Scientist: Our target is phosphoribosylglycinamide formyltransferase from an Acidobacteriota bacterium, or possibly one domain of it.

Target sequence: MSKLQKSEEREERVLAKLREICLALPGAREVRTWGHPTFQAGKKSFAVLEQYNGHLCICFKATLALQQLLIEDPRFFKSPYIGHQGWVSLIADRRPNWKEVQRLVRESHSLVSLFKPRSRMA

Starting minibinder, 88 residues: MSEEEKRLREAYENADYDILDEVADIMMEEEGEEFVREIAELAREVANELGDKEAAAEILGQAYLILKHHGQEELAEKIVEVLKEVES

Co-folded model of the target and the binder:
């Protein structure tokens, strides 16, 4: 089995687990943005699975304070171009700690869902 | 590298965080031609209505680099065209 085929199988396994976590959340749906599997609550993304610099990455939003703590661990880094908003990328080349991912993704969903219904229409 | 591409890269490197936030919001909601259309509208508003051509260049610089990162060469060239327009 080629390195490419093994990489694709890992991505499929990671995506399956990420779907299980993300689609259990209120209002969540899967779309594709920029060619990447993306999970949204309403119009706002809260998790993305992408390849970046040869790494499989799970991307999610955090508060800036949490982001600063997470990136002290080399498994995490500021997401390119959107990291100033609190976005974090977790390297998932090896099996992730899925309890950890679930907590982080739930928090990301909560952050993007902290949107008060506008007037008579939410 | 063209003079416009150098300008766009420099504008991104010097961009204000508030500008980066607005472009990031658009990136997370739109892609492809729709992303470029929204970016162009924002840059034109900032340049023409607010009179802030530097902020417009910062918007376009980030969008340019996002598009190049995703291999969208034709769309990145449309950003260059918008830069020429707003700085003319």
């Amino acid at each position: 089995m080629s390195k490419l085929q093994k990489s694709e199988e890992r991505e499929e396994r990671v995506l399956a687990k990420l779907r299980e976590i993300c689609l259990a959340l209120p209002g969540a749906r899967e779309v594709r943005t920029w060619g990447h599997p993306t999970f949204q609550a309403g119009k706002k993304s809260f998790a993305v699975l992408e390849q970046y610099n040869g790494h499989l990455c799970i991307c999610f939003k955090a508060t800036l304070a949490l982001q600063q703590l997470l990136i002290e661990d080399p498994r995490f880094f500021k997401s390119p171009y959107i990291g100033h908003q609190g976005w974090v990328s977790l390297i998932a080349d090896r099996r992730p700690n899925w309890k950890e991912v679930q907590r982080l993704v739930r928090e990301s969903h909560s952050l993007v869902s902290l949107f008060k219904p506008r007037s008579r229409m939410a | 590298m063209s003079e416009e591409e150098k300008r766009l890269r420099e504008a991104y490197e010097n961009a204000d965080y508030d500008i980066l936030d607005e472009v990031a919001d658009i990136m997370m909601e739109e892609e492809g031609e729709e992303f470029v259309r929204e970016i162009a509208e924002l840059a034109r508003e900032v340049a023409n209505e607010l009179g802030d051509k530097e902020a417009a260049a910062e918007i376009l610089g980030q969008a340019y680099l996002i598009l190049k990162h995703h291999g969208q060469e034709e769309l990145a060239e449309k950003i260059v065209e918008v830069l020429k327009e707003v700085e003319s």

How does this design sit?

Colleague: Mostly with its second and fourth helices against the target's loops. Binder M27, E31, F35, I66, L67 and H70 surround target W34, while binder Y12, L65, I66 and H69 meet target Y81. The second helix also runs past target I82, H84, Q85 and W87. All these structures and binding effects come from computer prediction, not experiment.

Scientist: Let's call the best design so far the template, and build each mutant on it. In A24F/M28F/E31M, the alanine lies against target I82 and Q85, the methionine against I82 and W87, and the glutamate against T33 and W34, hydrogen-bonding to the W34 backbone. The predicted consequence?

Colleague: Decline. No reliable pose emerges. Crowding or a lost hydrogen bond could be responsible, but the mutations can't be separated.

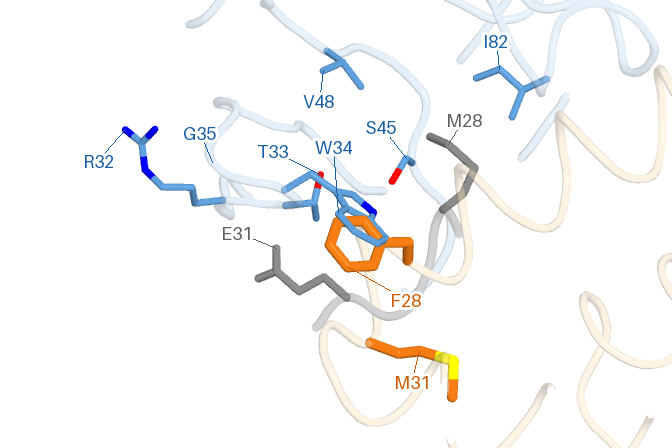
Binder E31M and M28F overlaid on the template's pose near target T33, W34 and I82, with old side chains gray, new ones orange and target residues blue. These views use one predicted model apiece and draw its polar contacts as dashes; only those that persist from model to model count as bonds in the text.

Scientist: In L20I/M28L/F35W, the original residues contact target H84, the I82 and W87 pair, and W34, respectively. What is the impact on binding?

Colleague: Predicted strength decreases, and the binder's placement is uncertain. All stay hydrophobic, so shape may matter as well as greasiness.

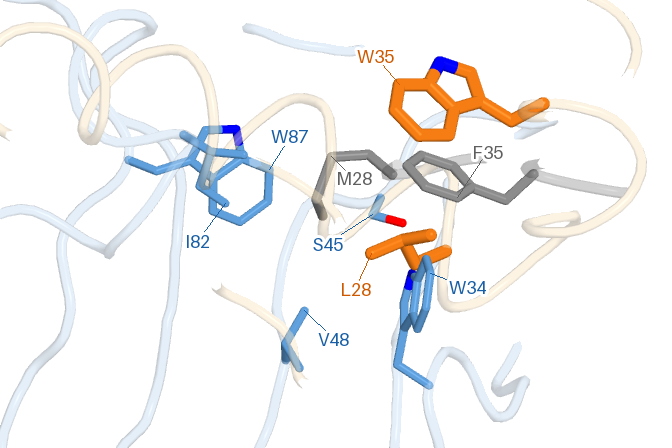
Binder M28L and F35W overlaid on the template's pose near target W34, I82 and W87.

Scientist: Binder E30 grazes target W34, L65 rests on Y81, and H69 on Y52 and Y81. Would E30N/L65F/H69T leave binding unaffected?

Colleague: Yes, essentially, as modelled. Binder N30 and F65 make backbone hydrogen bonds to target W34 and Y81 respectively, and T69 packs against and hydrogen-bonds to Y81. But the Y52 contact goes, as do binder D21's packing on target H84 and binder Q62's bond to the Y81 backbone. Gains and losses seem to cancel, so the template stays.

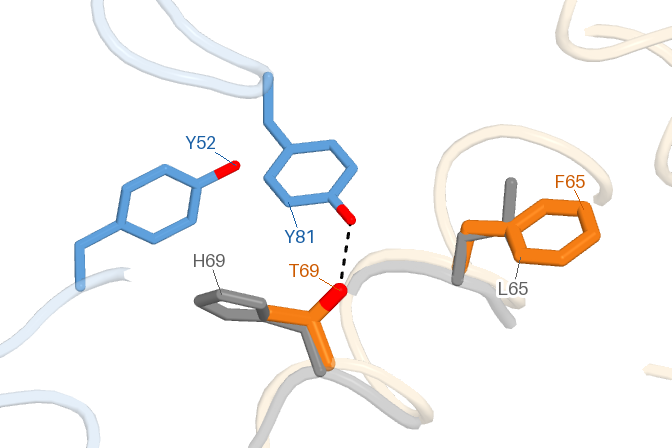
Binder H69T and L65F beside target Y52 and Y81.

Scientist: A24L/E29V/E31D changes the alanine by target I82 and Q85, a glutamate skimming K44, and the glutamate bonded to W34. A verdict on the prediction?

Colleague: Decline. There is no trustworthy pose. Aspartate keeps the charge but may be too short to reach the target backbone, though the other mutations could also contribute.

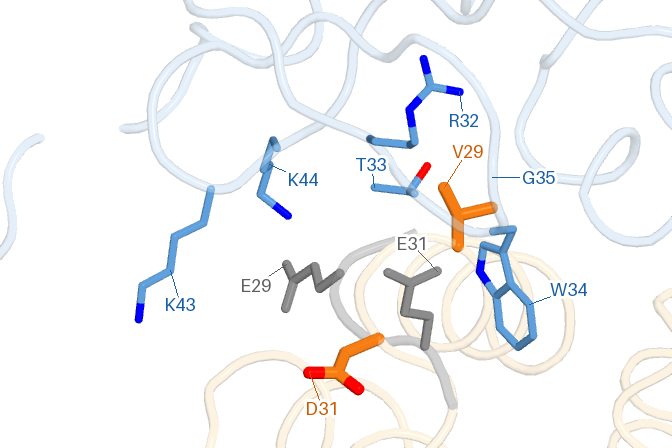
Binder E31D and E29V overlaid on the template's pose near target W34, K43 and K44.

Scientist: Binder M27 lies against target W34 and I82, with a backbone hydrogen bond to W34. How does M27Q affect binding?

Colleague: It is predicted to weaken, with no clear docking. Glutamine is similar in length, so its polar amide probably suits these hydrophobic neighbours poorly.

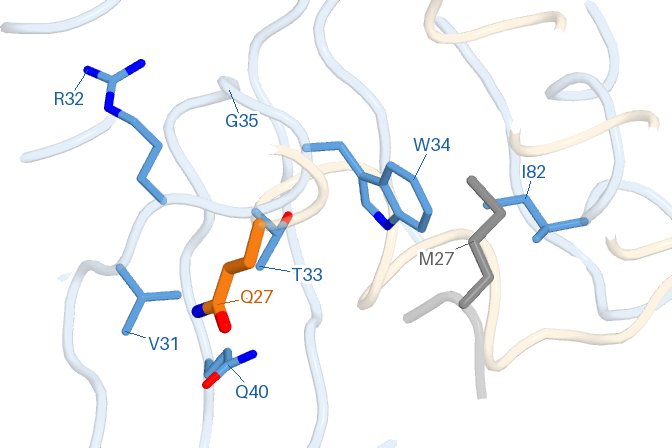
Binder M27Q overlaid on the template's pose near target W34 and I82.

Scientist: Binder G32, in a loop, only brushes target W34. Is binding indifferent to G32L?

Colleague: No, it is expected to drop, and the pose becomes uncertain. So faint a contact explains little. Glycine may permit a turn that leucine resists.

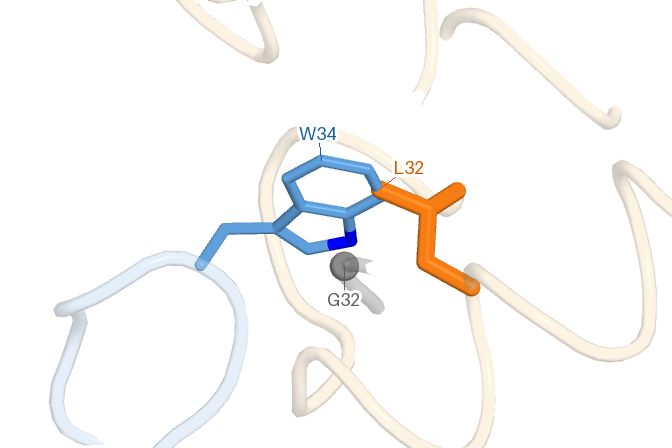
Binder G32L overlaid on the template's pose beside target W34.

Scientist: Take M28F alone, replacing the methionine against target I82 and W87. The forecast?

Colleague: Improvement, so this becomes the template. F28 keeps those partners and adds target S45, V48 and a backbone hydrogen bond to Q40. Binder Y12 gains contacts with target Y81 and H84, while some around binder L20, D21 and A24 lapse. The ring probably fills this hollow better. The first mutant's trouble therefore likely involved its other mutations.

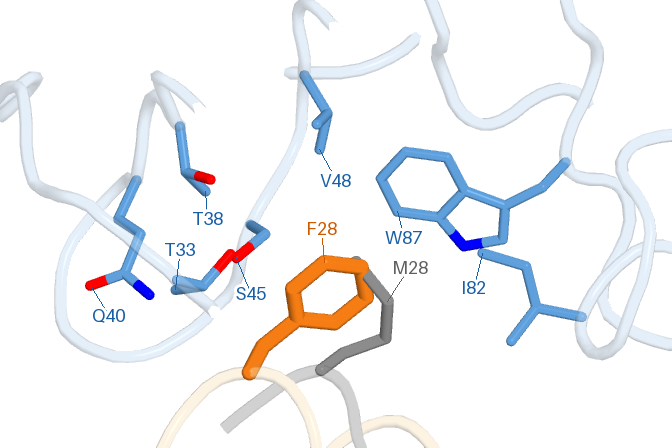
Binder M28F among target Q40, S45, V48, I82 and W87.

Scientist: In this template, binder E29 grazes target K43, E31 bonds to the W34 backbone, and I66 touches W34 and Y81. What does E29W/E31S/I66W do?

Colleague: Predicted binding falls sharply, without a dependable pose. Serine may not reach the backbone, and tryptophan at 66 may crowd the target's rings.

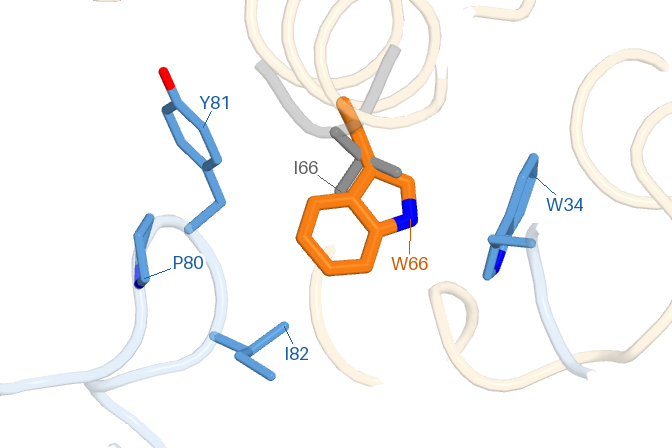
Binder I66W near target W34, P80, Y81 and I82.

Scientist: Binder E13 and E29 lightly touch target H84 and K43 respectively, and L67 rests on W34. Would E13I/E29Q/L67P leave binding unchanged?

Colleague: No, a large drop is predicted, with no settled placement. Proline is my suspect because it disrupts helices, but it isn't isolated here.

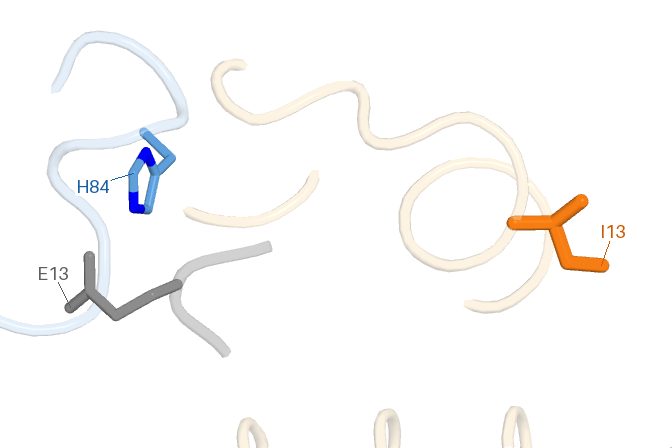
Binder E13I overlaid on the template's pose beside target H84.

Scientist: F28L/G32W/F35S replaces the ring in the hollow by target I82 and W87, the glycine near W34, and the ring against W34. Your prediction?

Colleague: Decline. The complex is poorly defined. Removing both rings probably costs packing, and the loop loses its glycine too.

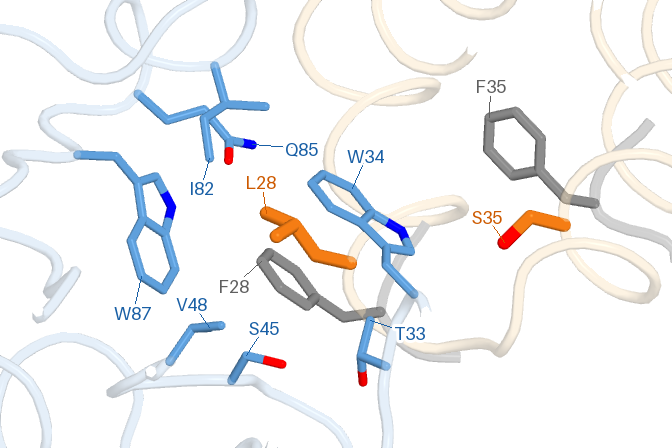
Binder F28L and F35S near target W34, I82 and W87.

Scientist: Binder E31, F35 and H70 all contact target W34. What is the effect of E31Y/F35W/H70M?

Colleague: Modelled binding is much weaker, with no convincing pose. Larger rings might overcrowd that site, though I can't assign individual blame.

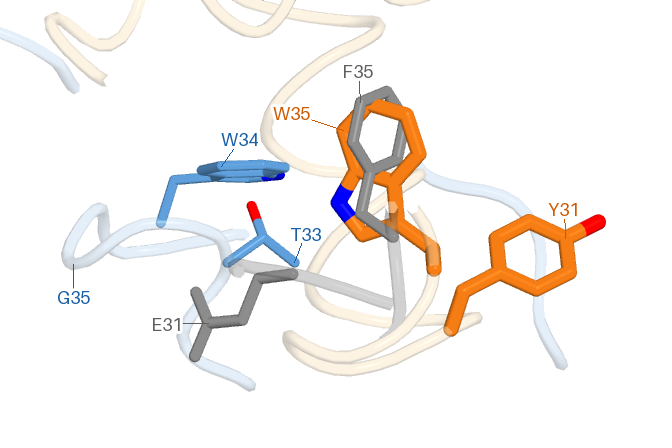
Binder E31Y and F35W overlaid on the template's pose near target T33, W34 and G35.

Scientist: Would F35D alone, changing that ring against target W34, leave binding as it is?

Colleague: No, predicted binding drops steeply, and the docking is unresolved. A small, charged side chain probably makes a poor cover for the tryptophan's flat face.

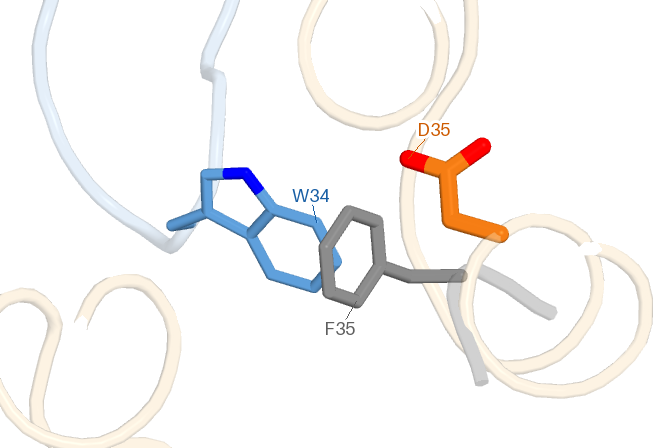
Binder F35D beside target W34.

Scientist: And E31L alone, where the glutamate lies on target W34 and bonds to its backbone? Briefly, what is predicted?

Colleague: A large decline, without a reliable pose. Leucine can pack but its side chain cannot hydrogen-bond. Together with the methionine, aspartate, serine and tyrosine mutants, this suggests the position needs both glutamate's reach and its carboxylate.

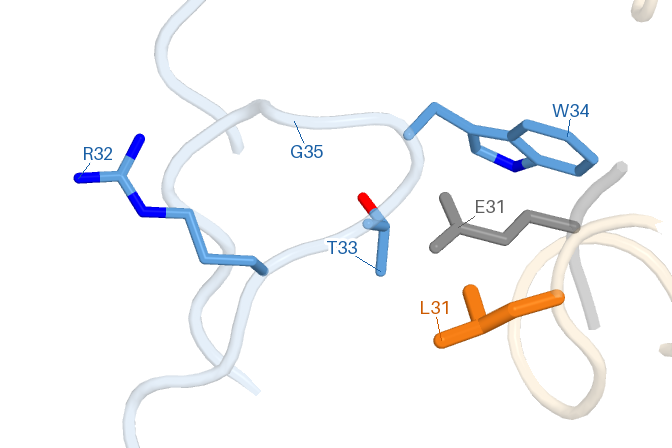
Binder E31L near target R32, T33, W34 and G35.

Scientist: Binder A24 now only skims target I82 and Q85. H69 hydrogen-bonds to target E50 and lies against Y52 and Y81, and H70 touches W34. How does A24T/H69K/H70M affect binding?

Colleague: Predicted strength increases, and all these mutations enter the template. T24 packs against target I82 and Q85. K69 forms a salt bridge with target E50 while lying along Y52, P80 and Y81, and M70 touches both W34 and H36. Binder D21 gains hydrogen bonds to target Q85, though binder I66 leaves W34. Lysine plausibly suits an acid bordered by rings, but the credit belongs to the set.

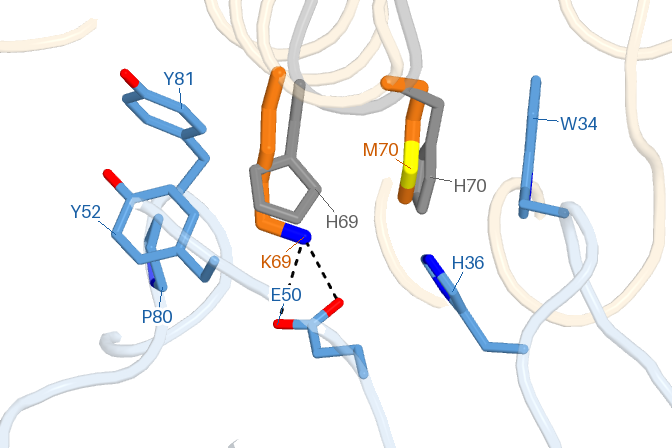
Binder H69K and H70M among target W34, H36, E50, Y52, P80 and Y81.

Scientist: Binder Y17 rests on target H84, D25 forms a salt bridge with K44, and E41 has no stable target contact. Is binding unaffected by Y17W/D25N/E41K?

Colleague: No, it is predicted to rise, and this becomes the template. W17 stays on target H84, and N25 trades the salt bridge for a hydrogen bond to Q85. Binder L20, D21 and T24 gain hydrogen bonds to target H84, while binder F28 loses target V48. The helix may be seated better, although contacts show no role for binder K41 and no mutation is isolated.

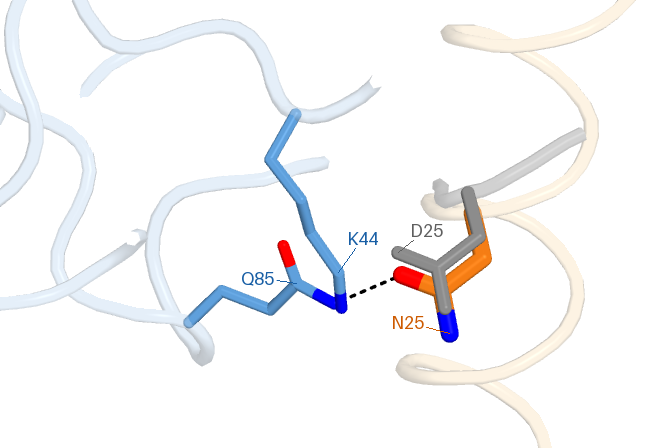
Binder D25N near target K44 and Q85.

Scientist: L65A changes the leucine lying against target Y81. The predicted consequence, in short?

Colleague: A large decline. Alanine still touches Y81, so the contacts alone don't explain it. Lost bulk may loosen the interface or the binder's own core, which fits phenylalanine being tolerated there in an earlier combination.

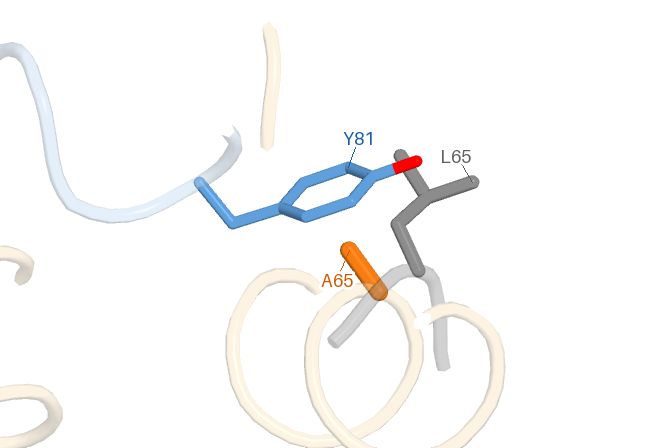
Binder L65A beside target Y81.

Scientist: Binder R9 has no steady partner, L20 packs against target H84 and bonds to it through the backbone, and I66 grazes Y81 and I82. What is the impact of R9W/L20T/I66Y?

Colleague: Computed binding weakens greatly, with no credible pose. Branching near the backbone at 20, as with the earlier isoleucine, or bulk at 66 may be unwelcome. Neither appears alone.

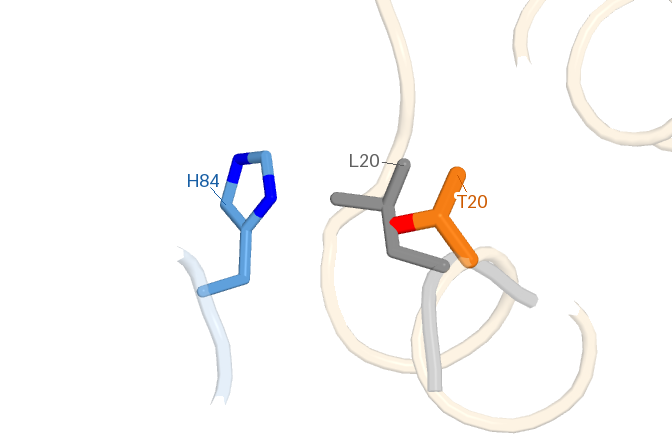
Binder L20T beside target H84.

Scientist: Binder Y12 and L65 contact target Y81, and F28 contacts S45, I82 and W87. Would Y12F/F28L/L65F leave binding alone?

Colleague: No, a steep drop is expected, and placement is uncertain. Every mutant with leucine at 28 has fared worse, perhaps from underfilling the hollow, though always alongside other mutations.

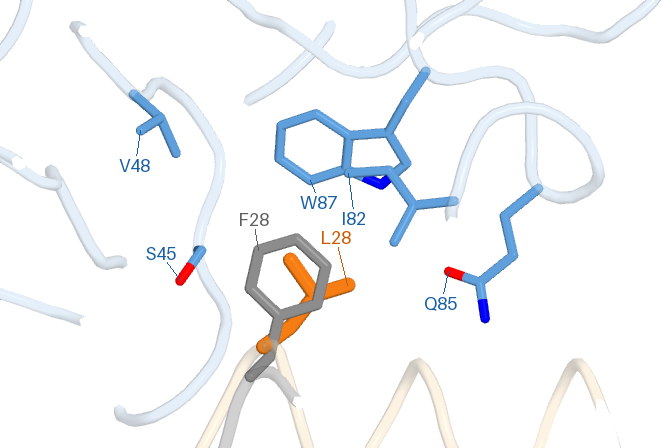
Binder F28L near target S45, I82 and W87.

Scientist: F28A/F35Y/K69Y changes the ring in that hollow, the ring on target W34, and the lysine paired with target E50. The prediction, briefly?

Colleague: A large decline, with no dependable pose. Alanine probably leaves a cavity, and tyrosine at 69 cannot form the salt bridge. The added hydroxyl at 35 can't be judged separately.

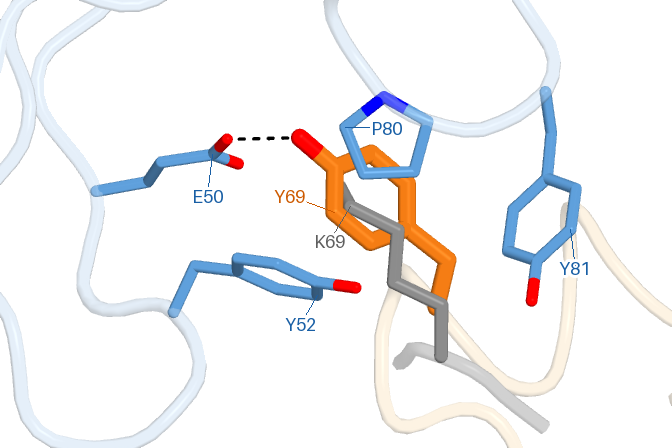
Binder K69Y near target E50, Y52, P80 and Y81.

Scientist: Which design comes out best overall?

Colleague: The template carrying Y17W/A24T/D25N/M28F/E41K/H69K/H70M. It is predicted to bind far better than the start, with a confidently modelled interface.

Final sequence: MSEEEKRLREAYENADWDILDEVTNIMFEEEGEEFVREIAKLAREVANELGDKEAAAEILGQAYLILKKMGQEELAEKIVEVLKEVES

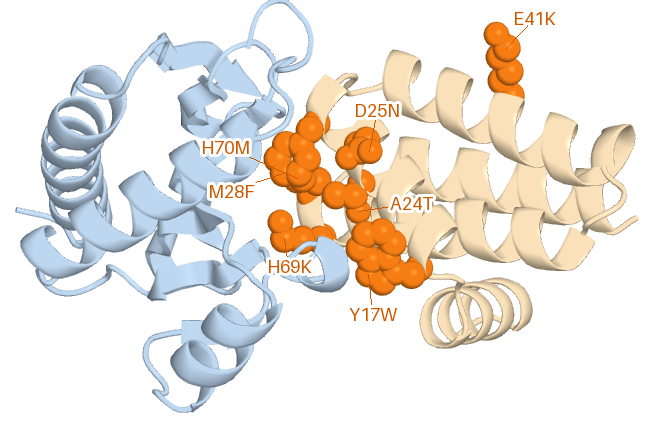
The whole final complex, with the target pale blue, the binder pale orange and side chains that differ from the start as orange spheres.

Scientist: So what does this target want from a binder?

Colleague: The predictions favor hydrophobic cover for target W34, from binder M27, F35, L67 and M70, with binder E31 reaching its backbone and a glycine next door at 32. They favor phenylalanine at binder 28, against target S45, I82 and W87, the only gain traced to a single mutation. Target Y81 suits a substantial hydrophobic side chain at binder 65, supported by binder Y12 and Q62.

With evidence only from combinations, they also favor lysine at binder 69 facing target E50, and binder W17, L20, D21, T24 and N25 supplying packing and hydrogen bonds along target H84 and Q85.

They argue against polar replacements like glutamine at binder 27 or aspartate at 35, against replacing binder E31 or G32, and against shrinking binder L65. Less certainly, they disfavor small side chains at 28, large rings at 66 and proline in the fourth helix.